A minibinder for the tail collar domain of Rivihabitans pingtungensis

Our target was a tail collar domain from Rivihabitans pingtungensis, possibly one part of a larger protein.

Target sequence: MEAFIGTIMPWAGNYVPQGWLACDGATYSFMQQSQFQALYAVIGNTYGGSSAAQTFAVPDLRGRVPMGAGNALRPGTVTTLSVGAGTTQLPALAVNYIICYNGLFPMRDD

The site centred on a helical stretch of the target carrying Q37, A38, Y40, A41 and V42. Nearby lay S51 and A52, also helical, and loop residues including F4, I5, F30, M31, Q54, P106 and M107. We began with a binder of 63 residues that presented two helices to this surface.

Starting binder: MSEADRERKRALRPDILVIENAIRMFEEGMRKVPEGSYQWRMLKEMRRRALANLADVRRELAQ

Folding the sequences together gives this model.
Amino acid sequence: MEAFIGTIMPWAGNYVPQGWLACDGATYSFMQQSQFQALYAVIGNTYGGSSAAQTFAVPDLRGRVPMGAGNALRPGTVTTLSVGAGTTQLPALAVNYIICYNGLFPMRDD
Amino acid sequence: MSEADRERKRALRPDILVIENAIRMFEEGMRKVPEGSYQWRMLKEMRRRALANLADVRRELAQ
């Protein structure tokens, strides 16, 4: 299945597919690792890094629930959710998340 | 620092150059596929995001 650059999805495989990165909060140099330049152009420093330092970060979704962003909760905001009073626990299942850096990009010349 | 100096500094930054190059690549891709197609709409959205990112970087530099 083809994906946009910047698409985030859950992934149950043992290895991150070629063209994708784990959403583990890692920082990348878009000058030293040129394959990530399009991803940087799309997501900027929303999830970390510094463009002045020629870096950007992918989201860190380890141990976190992704949620919809909007005016009240901007993309890249880390927050906690209050559920009930005291120490309420919710059942959860961990899956890996991945982000596309090389996907549907129709730049092939004929 | 003059306004001309600030603009020159912005134009030489690697982050700005990388984003501008990606925008050109998205625009070129859009010209090679039918307008309104799935691929065209995908490239348009990636271009829109890159333009927003470029504006953010330029605002930071101008401060």

Every structure and binding outcome here came from a model's prediction, and nothing was measured at the bench. In each round, a script mutated the best design so far, the incumbent, and the variant was compared with it.

Round 1. The opening mutation was P to R at position 14, in the binder's first helix, where proline rested against the target's M31 and Q54. Following this change, predicted binding was reduced, and the starting design stayed. The model could not place the variant with confidence, so we could only suppose that a long, positive side chain suited this spot poorly.

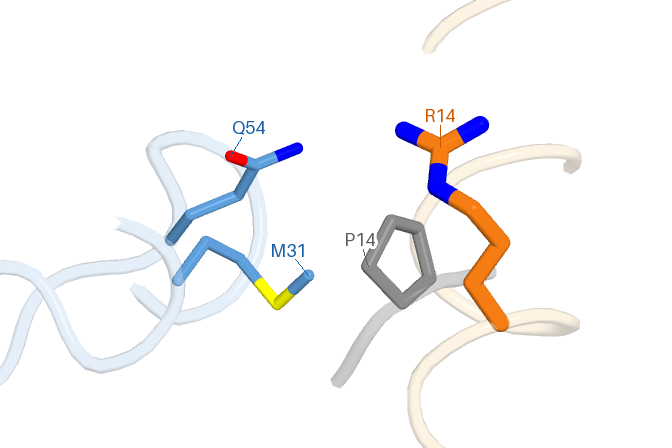
P to R at position 14, overlaid on the incumbent's pose near target M31 and Q54, with the old side chain gray, the new one orange and target residues blue. Throughout, dashed lines are the polar contacts of just the one model drawn; the text goes by what most predictions agree on, which may be fewer bonds.

Round 2. Next came K to R at position 32 and M to H at position 42. The lysine, in the first helix, grazed the target's R108, while the methionine, in the second, lay against the target's F4. In the model, this variant seemed to bind far less strongly than the incumbent, and it was dropped. No reliable pose emerged, and this round alone could not separate the two mutations.

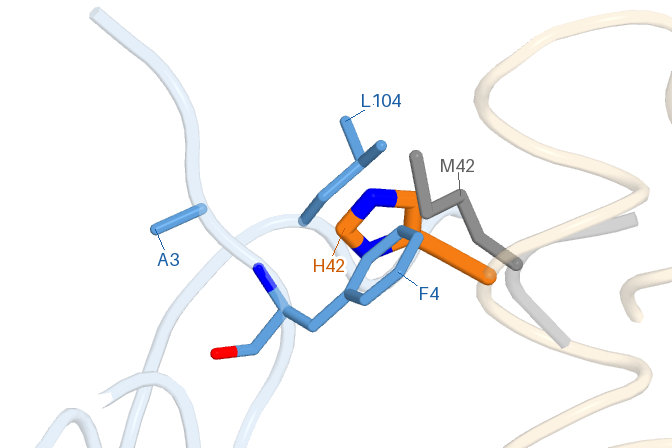
M to H at position 42, overlaid on the incumbent's pose near target A3, F4 and L104.

Round 3. We then had R to W at position 13 and N to Y at position 53. The arginine brushed the target's S51 and A52. The asparagine, in the second helix, hydrogen-bonded to the backbone of the target's Y40 and A41. With both in place, the binder was expected to bind much worse, so neither was kept. Its position on the target became uncertain. A tyrosine ring would struggle to reproduce those short-range bonds, though the tryptophan may also have contributed.

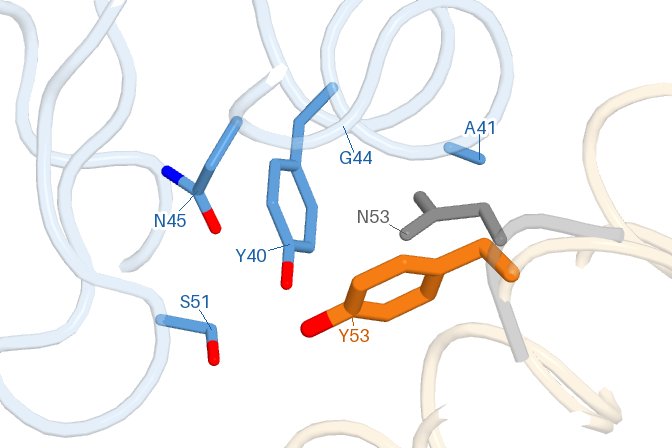
N to Y at position 53, overlaid on the incumbent's pose near target Y40, A41, G44 and N45.

Round 4. M to H at position 42 returned by itself, again replacing the methionine beside the target's F4. Should the binder carry it, the model predicted, affinity would fall sharply, so the starting design remained. Histidine was thus enough for a loss like that of round 2. With no dependable pose, there were no contacts to tell us why.

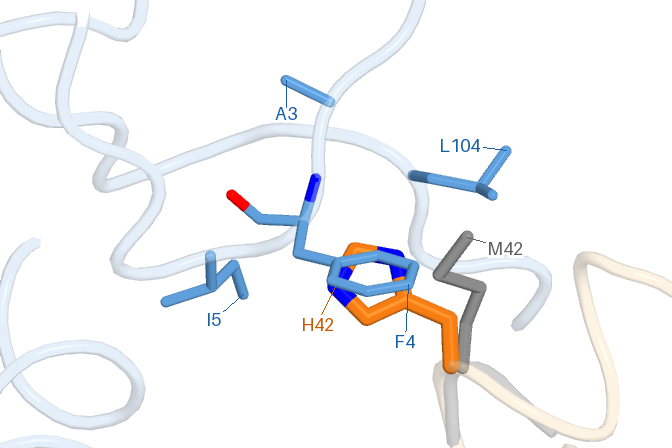
M to H at position 42, overlaid on the incumbent's pose near target F4, I5 and L104.

Round 5. This round paired D to T at position 15 with I to L at position 19, both in the first helix. The aspartate sat against the target's F30, Y40 and S51 and hydrogen-bonded to S51, while the isoleucine met the target's Y40 and A41. Set against the incumbent, the variant's predicted binding was judged far better, and it became the new incumbent. Both new residues kept those neighbours, with T15 bonding to the backbone of S51. The binder's A11 gained contact with target A52 and a backbone hydrogen bond to Q54, and its L12 reached target S51, although its P14 drew away from target M31. Threonine may have avoided the cost of burying a charge beside aromatic rings, and leucine may have fitted the helix better, but neither was tested alone.

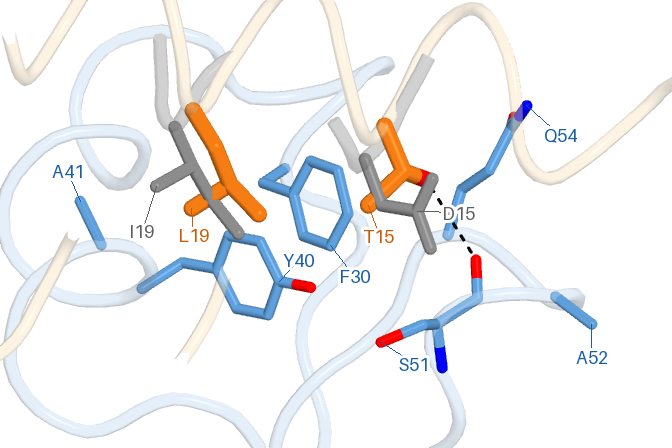
D to T at position 15 and I to L at position 19, with target F30, Y40, A41 and S51.

Round 6. The mutation was L to K at position 43, where the second helix leaned on the target's F105. Predicted affinity stayed about the same, and the incumbent was retained. The lysine found no lasting partner, and the binder's M25 lost the target's M107. Those hydrophobic contacts apparently counted for little.

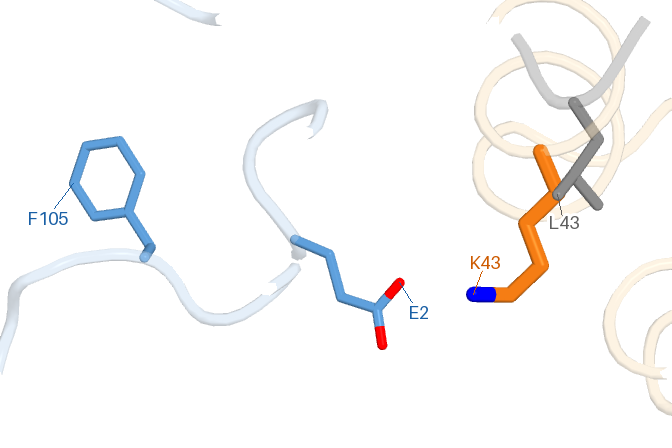
L to K at position 43, with target E2 and F105.

Round 7. Here we had N to W at position 53 and V to I at position 57. The asparagine now bonded to the backbone of target Y40, and the valine, a helical turn away, only skimmed the target's Y40 and S51. Following these mutations, modelled binding was greatly reduced, and both were discarded. The model settled on no convincing arrangement. Losing the asparagine's bond was a reasonable suspect, but added bulk at either position could have mattered.

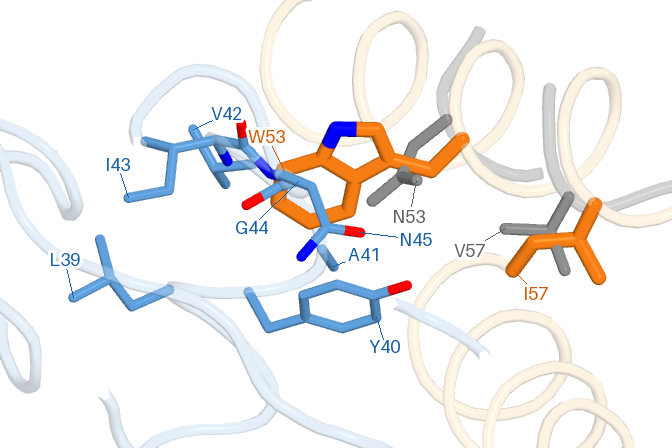
N to W at position 53 and V to I at position 57, overlaid on the incumbent's pose near target Y40, A41, G44 and N45.

Round 8. V to F at position 57 changed only that valine, with its light touch on the target's Y40 and S51. The variant seemed, by prediction, to bind far more weakly than the incumbent, which stayed. Its pose was unreliable, but one reading was that there was little spare room here. A light contact need not mean an empty pocket.

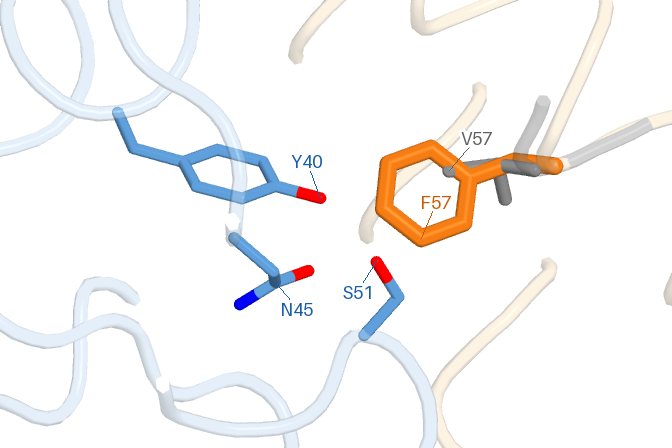
V to F at position 57, overlaid on the incumbent's pose near target Y40, N45 and S51.

Round 9. Next was F to L at position 26, in the first helix, where the ring lay just within reach of the target's A38, A41 and V42. With leucine in place, the binder was expected to bind worse, and phenylalanine was kept. L26 met the target's F105 instead, and the binder's T15 stopped packing against target S51. Perhaps the larger ring helped seat the helix, though the contacts offered no firm explanation.

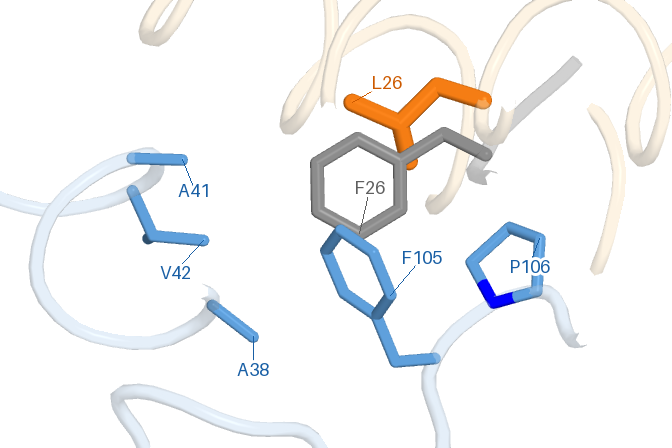
F to L at position 26, with target A38, A41, V42 and F105.

Round 10. N to R at position 53 replaced only the asparagine bonded to the target's Y40 backbone. If the binder carried this arginine, its computed affinity would drop steeply, so the incumbent held. No trustworthy pose was found. Arginine can donate hydrogen bonds, but like tyrosine and tryptophan it is much larger than asparagine. The position probably needed a compact polar group at the right distance from the backbone.

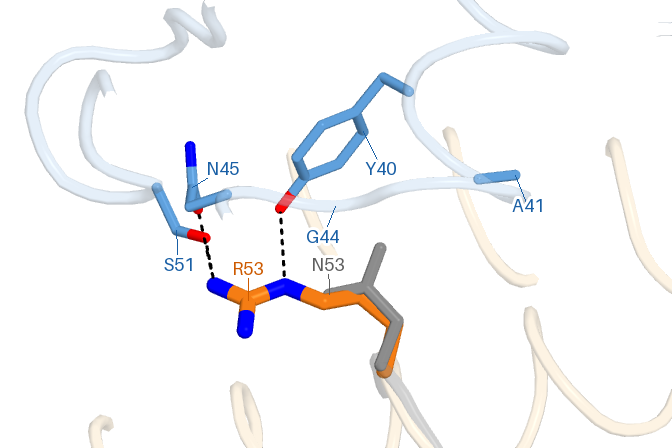
N to R at position 53, with target Y40, A41, G44 and N45.

Round 11. We moved to M to L at position 25 and M to F at position 42, whose methionines touched the target's M107 and F4, respectively. Weighed against the incumbent, predicted binding was judged roughly equivalent, and nothing was carried forward. L25 had no consistent contact, while F42 still lay against target F4. Position 42 could apparently accommodate a ring, so shape alone was unlikely to explain the histidine result.

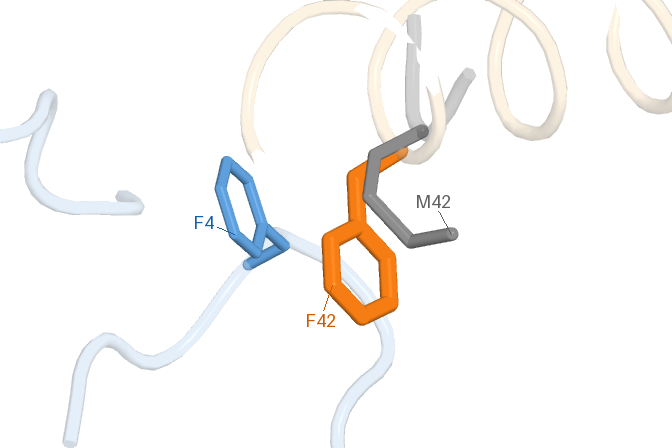
M to F at position 42, with target F4.

Round 12. This round combined N to Q at position 21, which had no regular target partner, with M to N at position 42, beside the target's F4. Predicted affinity was essentially unchanged, and the incumbent stayed. Q21 remained unengaged and N42 kept the F4 contact, while the binder's M25 and L43 lost target M107 and F105. A polar residue was therefore tolerated at 42, at least in this later background, leaving histidine unexplained.

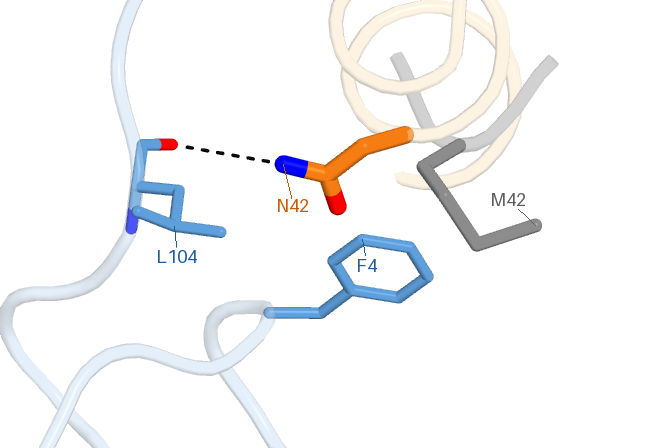
M to N at position 42, with target F4 and L104.

Round 13. Then came A to Q at position 11 and R to W at position 49. The alanine touched the target's A52 and bonded through its own backbone to Q54. The arginine, in the second helix, lay along the target's V42 and bonded to its backbone. Following the pair, predicted binding was reduced, and neither was adopted. Q11 kept alanine's contacts and added a hydrogen bond to Q54, and the binder's V57 gained target S51. W49 still touched V42 but lacked the bond. That loss may have outweighed the gains, though the mutations were not separated.

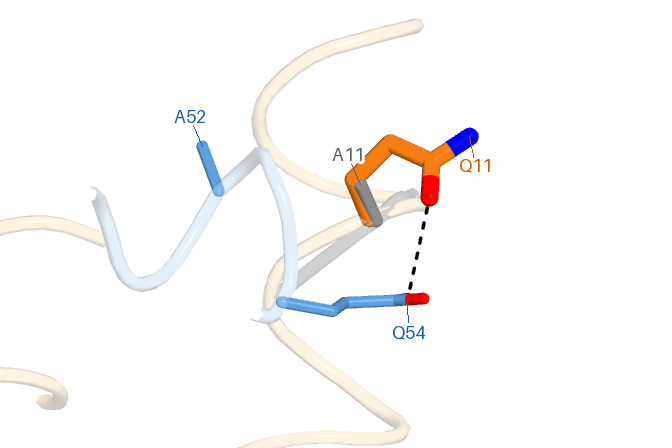
A to Q at position 11, with target A52 and Q54.

Round 14. Two binder alanines changed together, A to Y at position 11 and A to K at position 50. The first faced the target's A52 and Q54, and the second its A41. The variant appeared in the model to bind far less strongly, and it was set aside. It could not be positioned reliably. Alanines let helices approach a surface closely, so either larger residue could have caused crowding.

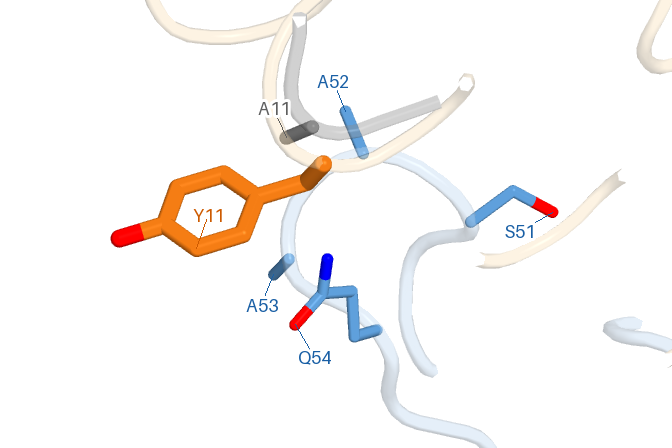
A to Y at position 11, overlaid on the incumbent's pose near target S51, A52, A53 and Q54.

Round 15. P to E at position 14 replaced a proline that by now only brushed the target's M31 and Q54. With glutamate in place, the binder was expected to bind better, and this variant became the incumbent. E14 hydrogen-bonded to target Q54, and the binder's A11 now packed against it too. Meanwhile, T15 lost its packing on target S51, and M25 lost target M107. Since arginine had fared worse here in the starting design, removing proline was probably not the whole story. Glutamate's ability to accept a hydrogen bond from glutamine was a likely advantage.

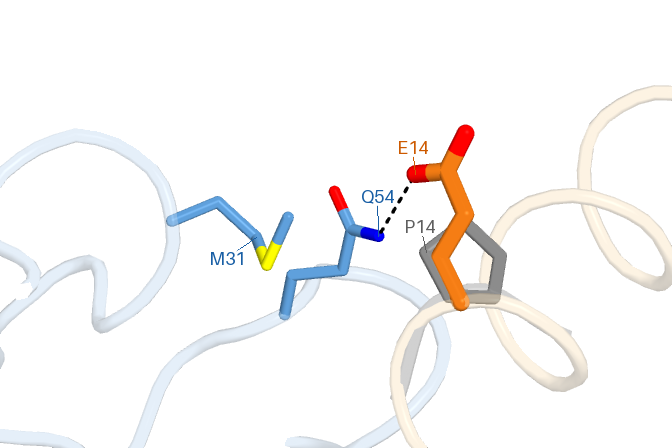
P to E at position 14, with target M31 and Q54.

Round 16. We had L to Q at position 17, which made no persistent target contact, and R to K at position 49, which rested on the target's V42. Were the binder to carry both, its predicted affinity would hold about steady, so the incumbent was kept. Q17 stayed clear of the target, and K49 preserved the V42 contact, presumably because lysine offers a similar flexible carbon chain.

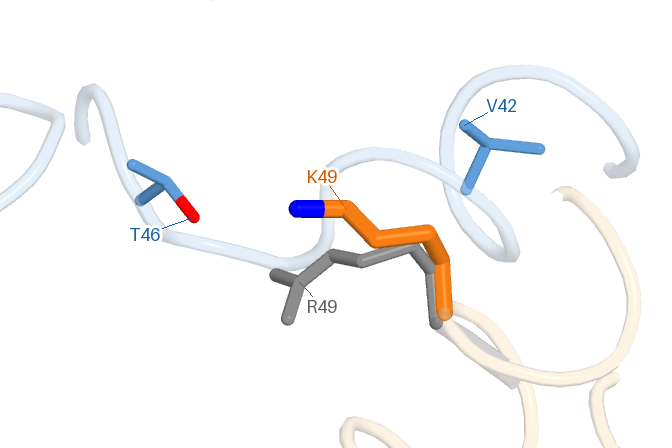
R to K at position 49, with target V42 and T46.

The best design overall came from round 15. It carried P to E at position 14, D to T at position 15 and I to L at position 19, and it was predicted to bind far better than the start, with a confidently modelled interface.

Final binder: MSEADRERKRALRETILVLENAIRMFEEGMRKVPEGSYQWRMLKEMRRRALANLADVRRELAQ

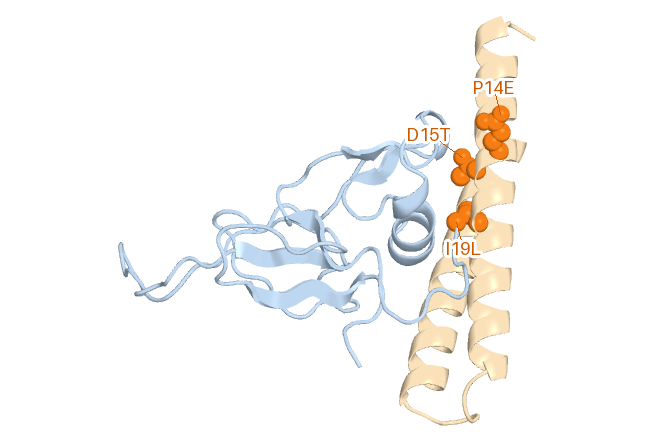
The final complex, with the target pale blue, the binder pale orange and the side chains that differ from the start as orange spheres.

So what did this target want? On the binder's first helix, the predictions favored a hydrogen-bond acceptor, glutamate, at 14 facing target Q54. They favored uncharged threonine at 15, against target F30 and Y40 and bonded to the S51 backbone, together with leucine at 19 over target Y40 and A41. The binder's A11, L12 and V18 filled out this face, and at 26 an aromatic ring near target V42 was preferred to leucine.

On the second helix, the predictions favored compact, polar N53 bonded to the target's Y40 backbone, with a modest valine at 57. Small A50 met target A41, M46 and arginine or lysine at 49 covered target V42, and Y38 and M42 met target F4. Binder positions 17, 21, 25 and 43 appeared more forgiving. The predictions argued against large residues at 53, phenylalanine at 57, arginine at 14 and histidine at 42, and, less certainly because those mutations came in pairs, against extra bulk at 11, 49 and 50.